The target was the head-tail connector protein from Sphingobacterium.

Target sequence: MDYYKNIDKICDMQVSGSDRPVRGVEYQFLSDLAAEPVTLEDFKAHCRVDYNMDDALLSRYLKAARQHLERVAQLSFGERTVRMTALSMVDNWKVMYGPVDTVTAPYTKFGKDIITNSGGTDVTIEYTTKWPIGLPEDIVVAVCRYGAGLYMVRESLVFSVNNVIQEPQKFLDEAEKMVMKYGNVTFL

Starting binder sequence: SETLEELAKAAAKLKKEGTKDLKKASDKELEKLARELLRLKDKLFDAAFDEDDLSDDPEDQEYFFAGLDNILSALSSIYNVVEERQKKKQ

Co-folded model of the target and the binder:
């Protein structure tokens, strides 16, 4: 059962020094994360919420924030299984949604995200993800900050009697910047 | 009830049409638009989530995140106009 069909598509490209173009690259998550990187309890502490009435809503905001930021950084914020498919691919491809823990035979990895023998036509590569020493705290904070931004976009804060206006967009933008430093793409 | 596709399209339409002349809108019109956007956000989350699990259908996820982005962008535009008006009052 595929939980996700196609979550990202990469533009076709020619690779300098290769006889083969890169074409039709798509990524799918075959499973959701084994665990959310931020607990509801920690998120509530971040937002200074000490009641349980909004727990379902806050959990949804955390999940939305995590999935959004994963796409922004092109990383997996925990353990899952990812499938990459391509019509045409080169060797030593830097896959998205790492860090790669294991890759399904006959493929082999180098470092956190390079699949050494990725080249071919009609390629299907499946890999698991894991952060060897745990998810960086900056990413945890970013998920909290983005989720807090979603929570702060309540109508009463914009036009309340107290006129307390907070700019939720600032929290959203800062969270995206925090995860981009871990981002996948430095070279093609 | 409304589908994610219908909600995402409503969000795109509301952003495009609702924010076209925000500087000419009254404070009451800005508040009405903001409340409408926030209701749409609630509906979007309700349609996309089964308890705290976002739908695992990729098409649903695309509609959800596109809809959310349009809602947040429109709210940001409203905030900017309100902030500008508060500066002029002082």
């Amino acid at each position: 059962m595929d939980y996700y069909k196609n979550i990202d598509k990469i533009c076709d490209m020619q690779v300098s020094g290769s006889d083969r173009p890169v074409r039709g690259v798509e990524y799918q998550f075959l499973s959701d994360l084994a665990a959310e990187p931020v607990t509801l309890e920690d998120f509530k502490a971040h937002c200074r919420v000490d009641y349980n009435m909004d727990d379902a809503l806050l959990s949804r905001y955390l999940k939305a924030a995590r999935q959004h930021l994963e796409r922004v950084a092109q990383l997996s914020f925990g353990e899952r299984t990812v499938r990459m498919t391509a019509l045409s691919m080169v060797d030593n491809w830097k896959v998205m949604y790492g860090p790669v823990d294991t890759v399904t035979a006959p493929y082999t990895k180098f470092g956190k995200d390079i699949i050494t023998n990725s080249g071919g036509t009609d390629v299907t590569i499946e890999y698991t993800t894991k952060w060897p020493i745990g998810l960086p705290e900056d990413i945890v904070v970013a998920v909290c900050r983005y989720g807090a931004g979603l929570y702060m976009v309540r109508e009463s804060l914009v036009f309340s009697v107290n006129n307390v206006i907070q700019e939720p967009q600032k929290f959203l933008d800062e969270a995206e910047k925090m995860v981009m430093k871990y981002g996948n793409v430095t070279f093609l | 009830s409304e589908t994610l596709e219908e909600l995402a399209k409503a969000a795109a339409k509301l952003k495009k049409e609702g924010t076209k002349d925000l500087k000419k809108a009254s404070d009451k019109e800005l508040e009405k638009l903001a409340r409408e956007l926030l209701r749409l956000k609630d509906k979007l989350f309700d349609a996309a989530f089964d308890e705290d699990d976002l739908s695992d259908d990729p098409e649903d996820q695309e509609y959800f995140f596109a809809g959310l982005d349009n809602i947040l962008s429109a709210l940001s535009s409203i905030y900017n106009v309100v902030e500008e008006r508060q500066k002029k009052k002082q």

Every structure and binding outcome here was computed, and none was measured.

With glutamate 31 and arginine 35 both mutated to glutamine in helix 2, the binder's predicted hold on the target was essentially unchanged. Gln31 lay against target Phe159 as the glutamate had, suggesting that this contact needed no charge. Position 35 had no steady partner either way. Neither mutation was kept.

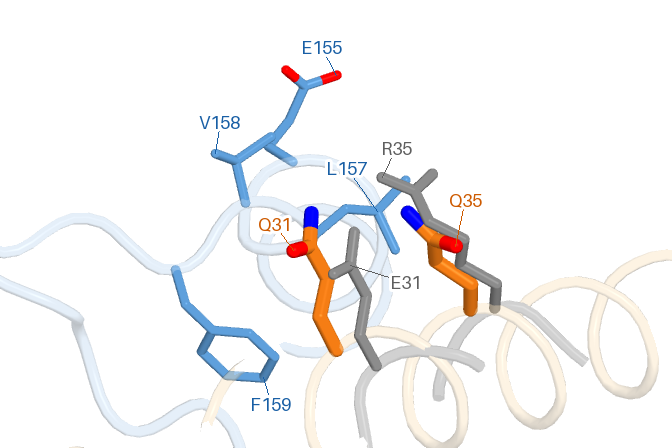
Glutamate 31 and arginine 35 to glutamine, with old side chains gray, new ones orange and target residues, including Phe159, blue. Here and below, any dashes link polar atoms that lie close in one sampled model; the description keeps to bonds found in a majority of the models.

Once loop residue aspartate 53 was mutated to tryptophan, the binder was predicted to bind far more loosely. The aspartate had formed a salt bridge with target Lys63, whereas the mutant could not be placed reliably and was dropped. The bulky ring may have been hard to accommodate.

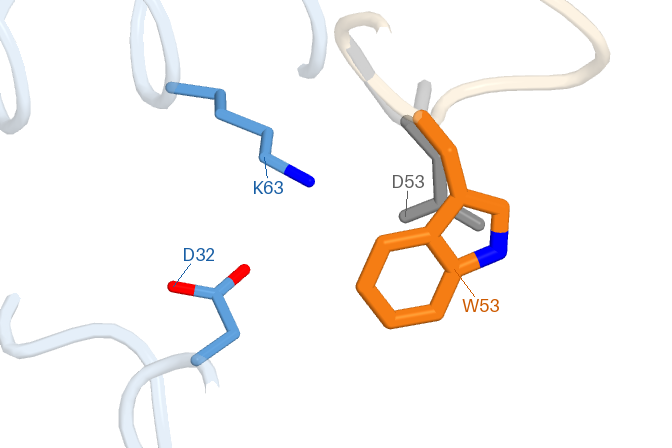
Aspartate 53 to tryptophan, with target Asp32 and Lys63.

Modelling aspartate 56 to threonine, in the same loop, gave improved binding. The aspartate had rested on target Tyr3, while threonine had no steady partner. The benefit was probably indirect, since binder Leu38 now met target Leu157 and binder Gln61 hydrogen-bonded to target Gln67. This became the best design so far.

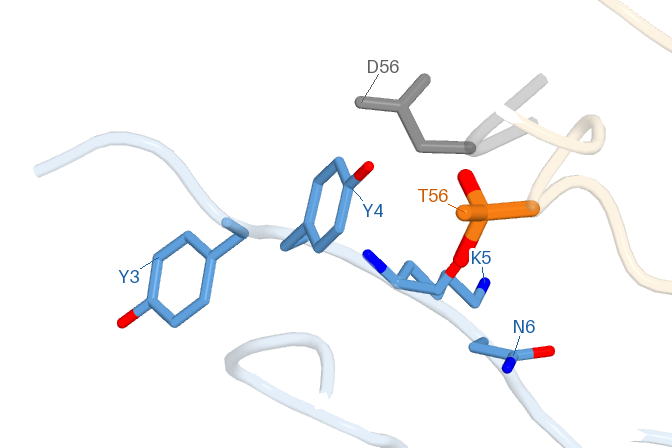
Aspartate 56 to threonine, with target Tyr3, Tyr4 and Lys5.

With alanine 34 to glutamine in helix 2 and phenylalanine 64 to tyrosine in helix 3, the predicted hold loosened greatly. The original residues had touched target Leu157 and Ala64, respectively, but the mutant had no trustworthy pose. Larger, more polar groups may have suited these nonpolar contacts poorly, though neither could be blamed alone. Both were discarded.

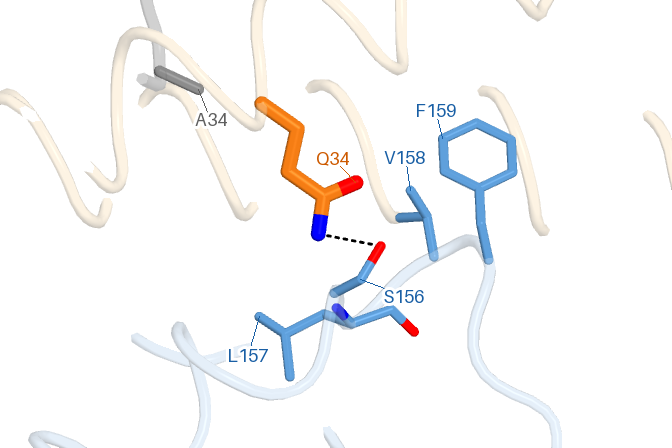
Alanine 34 to glutamine, with target Leu157 and Phe159.

Once tyrosine 79 to serine and glutamine 86 to threonine were introduced in helix 3, the binder was expected to bind more loosely. Tyr79 had covered target Ser156, Leu157 and Pro168 and hydrogen-bonded to the Val153 backbone. Serine met target Ile165 and Glu167 instead, and position 86 lost only glancing contacts. Removing the ring seemed the likelier cause, and neither mutation was kept.

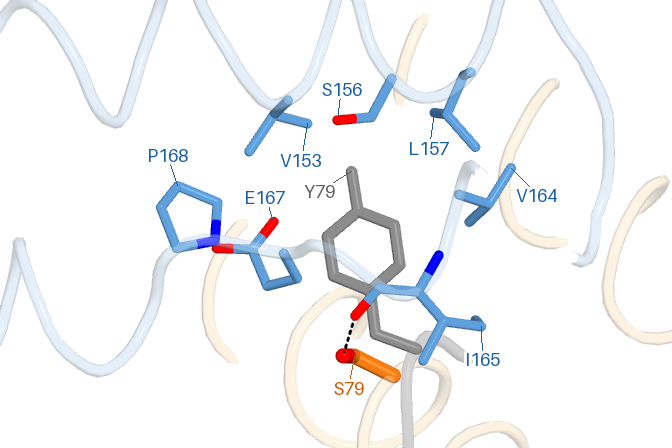
Tyrosine 79 to serine, with target Val153, Leu157, Ile165 and Pro168.

The prediction for phenylalanine 49 to tyrosine, in helix 2, was severely impaired binding. The ring stayed against target Arg60 and Lys63 and added hydrogen bonds to target Gln67 and the Ala64 backbone. However, the binder lost hydrogen bonds from its Glu51 backbone to Arg60 and from its Gln61 to Gln67. The exchange was apparently unfavorable in this sequence, which was set aside.

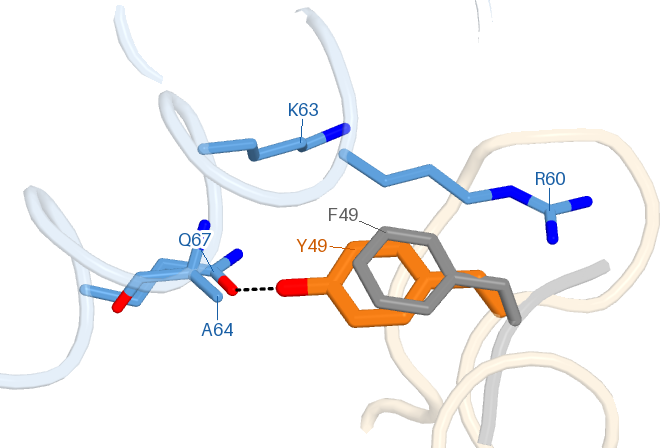
Phenylalanine 49 to tyrosine, with target Arg60, Lys63, Ala64 and Gln67.

With lysine 41 to asparagine in helix 2 and phenylalanine 65 to alanine in helix 3, the modelled hold stayed about the same. Lys41 had hydrogen-bonded to target Tyr61 and the Leu150 backbone, and Phe65 had lain across target Gln67, His68 and Arg71. Their replacements only grazed the target, but new contacts, including binder Thr56 against target Phe29 and Asp32, may have compensated. The best design so far stood.

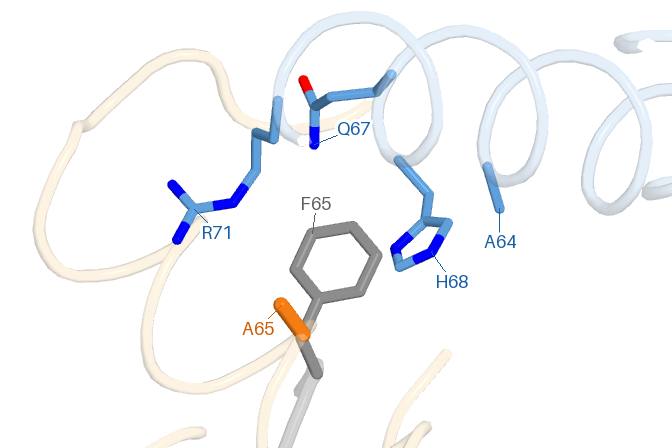
Phenylalanine 65 to alanine, with target Gln67, His68 and Arg71.

Once lysine 41 to methionine was paired with glutamate 83 to lysine in helix 3, the binder was predicted to bind more tightly. Methionine gave up the hydrogen bonds but kept a nonpolar contact with target Tyr61. Position 83, previously without a steady partner, formed a salt bridge with target Glu167. Either mutation could have helped, and both were carried forward.

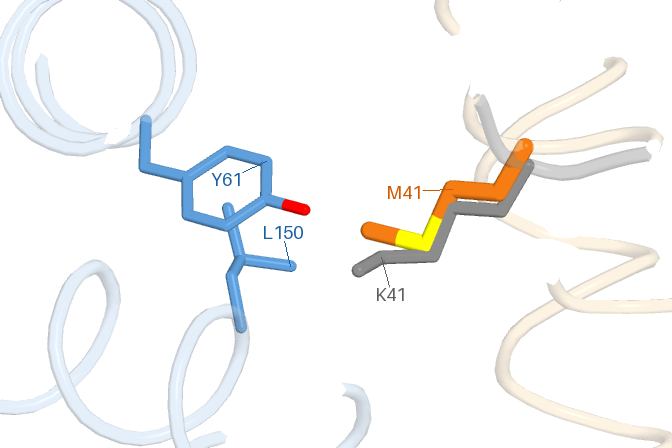
Lysine 41 to methionine, with target Tyr61 and Leu150.

Modelling phenylalanine 49 to tyrosine with glutamate 62 to aspartate, in helix 3, gave much weaker binding. Position 62 kept its salt bridge to target Arg71, while Tyr49 brought the same exchange of hydrogen bonds as before. Binder Asp53 also approached target Asp32, possibly adding repulsion. The pair was dropped.

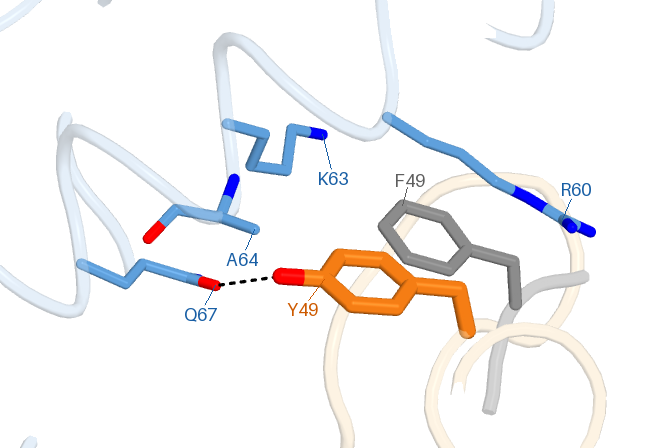
Phenylalanine 49 to tyrosine, with target Arg60, Ala64 and Gln67.

With glutamate 59 to glutamine and phenylalanine 64 to tyrosine, both in helix 3, the predicted hold loosened sharply. Position 59 had no steady contact before or after. Binder Tyr64 scarcely reached target Ala64, where phenylalanine had sat, and the binder shifted, losing contacts with target Arg60 and Lys63. This again suggested, without isolating it, that the added hydroxyl fitted poorly. Neither mutation was retained.

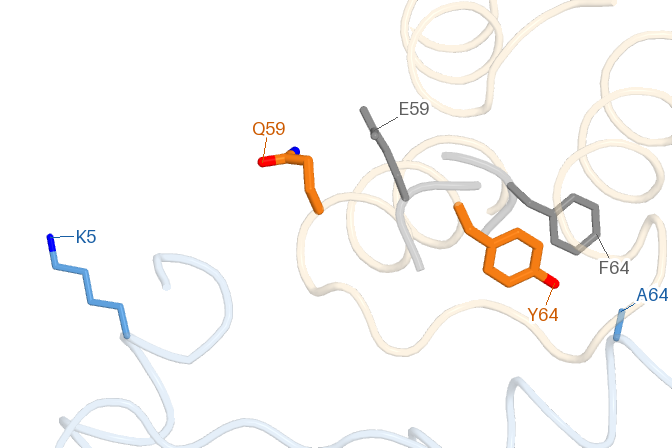
Phenylalanine 64 to tyrosine and glutamate 59 to glutamine, with target Lys5 and Ala64.

Once phenylalanine 49 to tyrosine was combined with leucine 54 to phenylalanine in the loop, the binder was expected to bind more tightly. Tyr49 kept the contacts with target Arg60 and Lys63, added Ala64 and hydrogen-bonded to Gln67. Phe54 only brushed Gln67, whereas leucine had leaned on it and Lys63. The loop appeared to rearrange: binder residues 51 to 53 lost polar contacts, while binder Asp50 gained a salt bridge to target Arg60 and binder Ser55 a hydrogen bond to target Asp32. This became the best design so far.

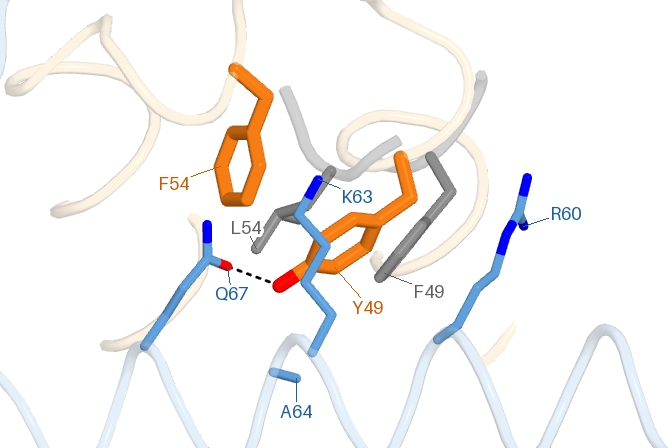
Phenylalanine 49 to tyrosine and leucine 54 to phenylalanine, with target Arg60, Lys63 and Gln67.

The prediction for phenylalanine 65 to leucine with serine 76 to asparagine, in helix 3, was greatly impaired binding. Phe65 had nestled among target Tyr4, Ala64, Gln67 and His68, while Ser76 had hardly touched target Gln169. No dependable pose emerged, so contacts could not explain the loss. Both mutations were dropped.

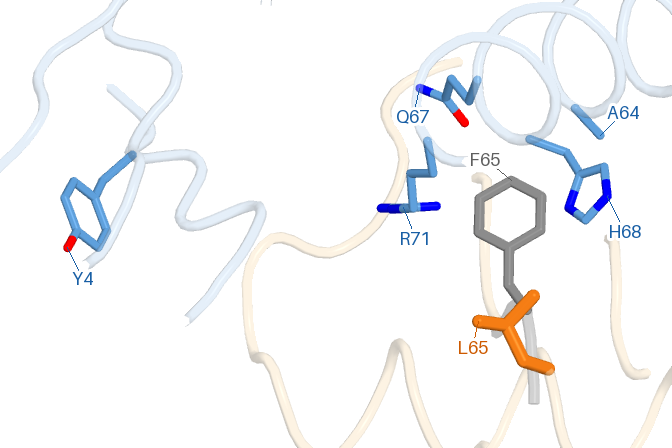
Phenylalanine 65 to leucine, with target Tyr4, Ala64, Gln67 and His68.

With phenylalanine 54 to aspartate, the computed hold became far looser. The ring had merely skimmed target Gln67, and aspartate barely reached target Asp2. Yet the binder moved, and its Asp50 and Ser55 lost their links to target Arg60 and Asp32. Phe54, which was retained, may therefore have shaped the loop.

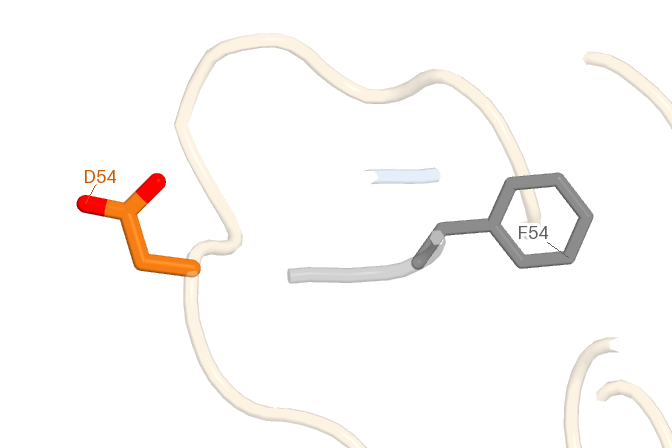
Phenylalanine 54 to aspartate, with the old binder laid onto the new pose.

Once leucine 37 to phenylalanine in helix 2 and proline 58 to glutamine in helix 3 were introduced, the binder was predicted to bind much as before. Position 37 still had no steady partner, and position 58 traded target Gln28 for Phe29, apparently an even swap. Neither was carried forward.

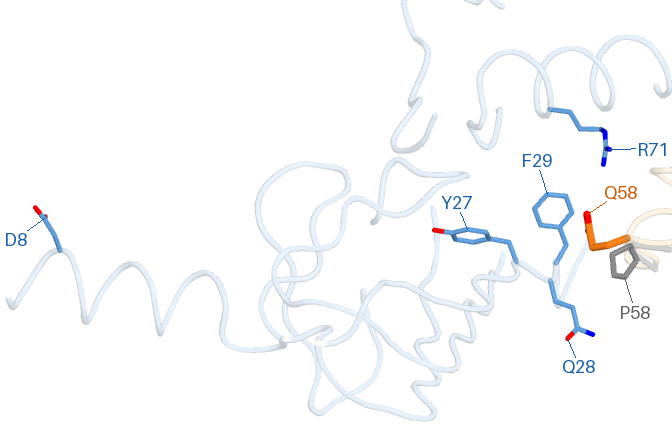
Proline 58 to glutamine, with target Gln28 and Phe29.

Modelling aspartate 42 to asparagine, in helix 2, with phenylalanine 65 to tyrosine gave far poorer binding. Neutral Asn42 lost the salt bridge to target Arg154, and binder Leu38 also left that arginine. Tyr65 gained hydrogen bonds to target Gln67 and the Ala64 backbone but no longer touched target Tyr4. Either the lost charge or the added hydroxyl could have been responsible, and both mutations were discarded.

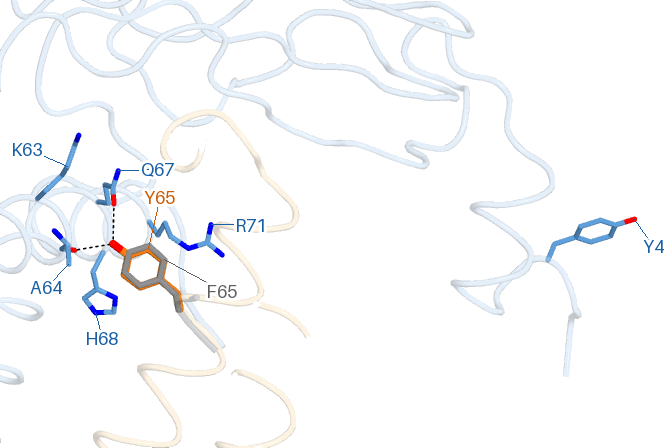
Phenylalanine 65 to tyrosine, with target Tyr4, Ala64 and Gln67.

With tyrosine 49 mutated back to phenylalanine, the predicted hold loosened greatly. The ring still met target Arg60 and Lys63, but its Ala64 contact and hydrogen bond to Gln67 vanished. The loop recovered earlier backbone bonds as binder Asp50 lost target Arg60 and binder Ser55 lost target Asp32. Tyrosine was kept, and its value appeared to depend on binder Phe54.

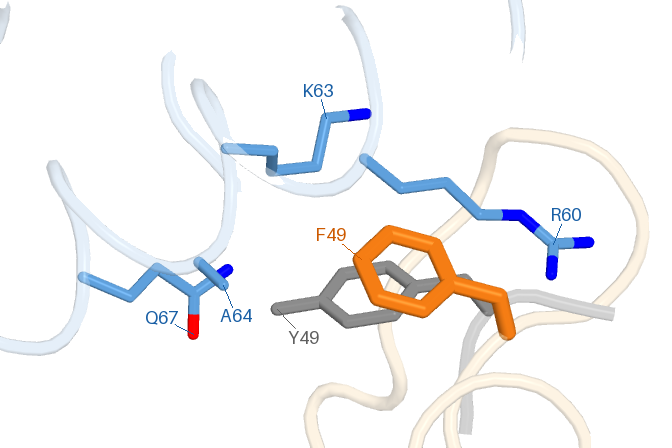
Tyrosine 49 to phenylalanine, with target Arg60, Lys63, Ala64 and Gln67.

The best design overall combined aspartate 56 to threonine, lysine 41 to methionine, glutamate 83 to lysine, phenylalanine 49 to tyrosine and leucine 54 to phenylalanine. Its interface was modelled with confidence, and its predicted binding was far better than at the start.

Final binder sequence: SETLEELAKAAAKLKKEGTKDLKKASDKELEKLARELLRLMDKLFDAAYDEDDFSTDPEDQEYFFAGLDNILSALSSIYNVVKERQKKKQ

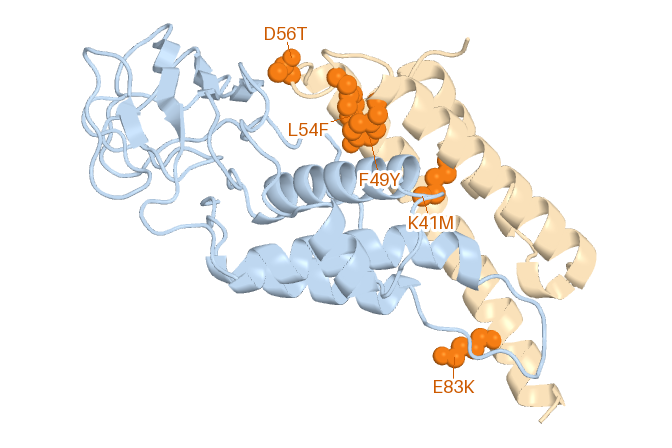
The final complex, with the target pale blue, the binder pale orange and mutated side chains as orange spheres.

The predictions favored aromatic binder residues at 45, 49, 64 and 65 along the target helix spanning Arg60 to His68, with tyrosine preferred at 49 only alongside Phe54. Nonpolar Met41 and Leu72 covered target Tyr61 and Leu150, respectively, and the large ring of Tyr79 lay against target Pro168. The favored charges complemented the target: acidic binder residues at 46 and 50 for Arg60 and at 42 for Arg154, and lysine at 83 for Glu167. In the binder's loop, threonine was preferred to aspartate at 56.

The predictions argued against tryptophan at binder position 53 and aspartate at 54. Less certainly, because they came with other mutations, tyrosine at 64, leucine or tyrosine at 65, serine at 79 and asparagine at 42 were also disfavored, although alanine at 65 was tolerated in one pairing.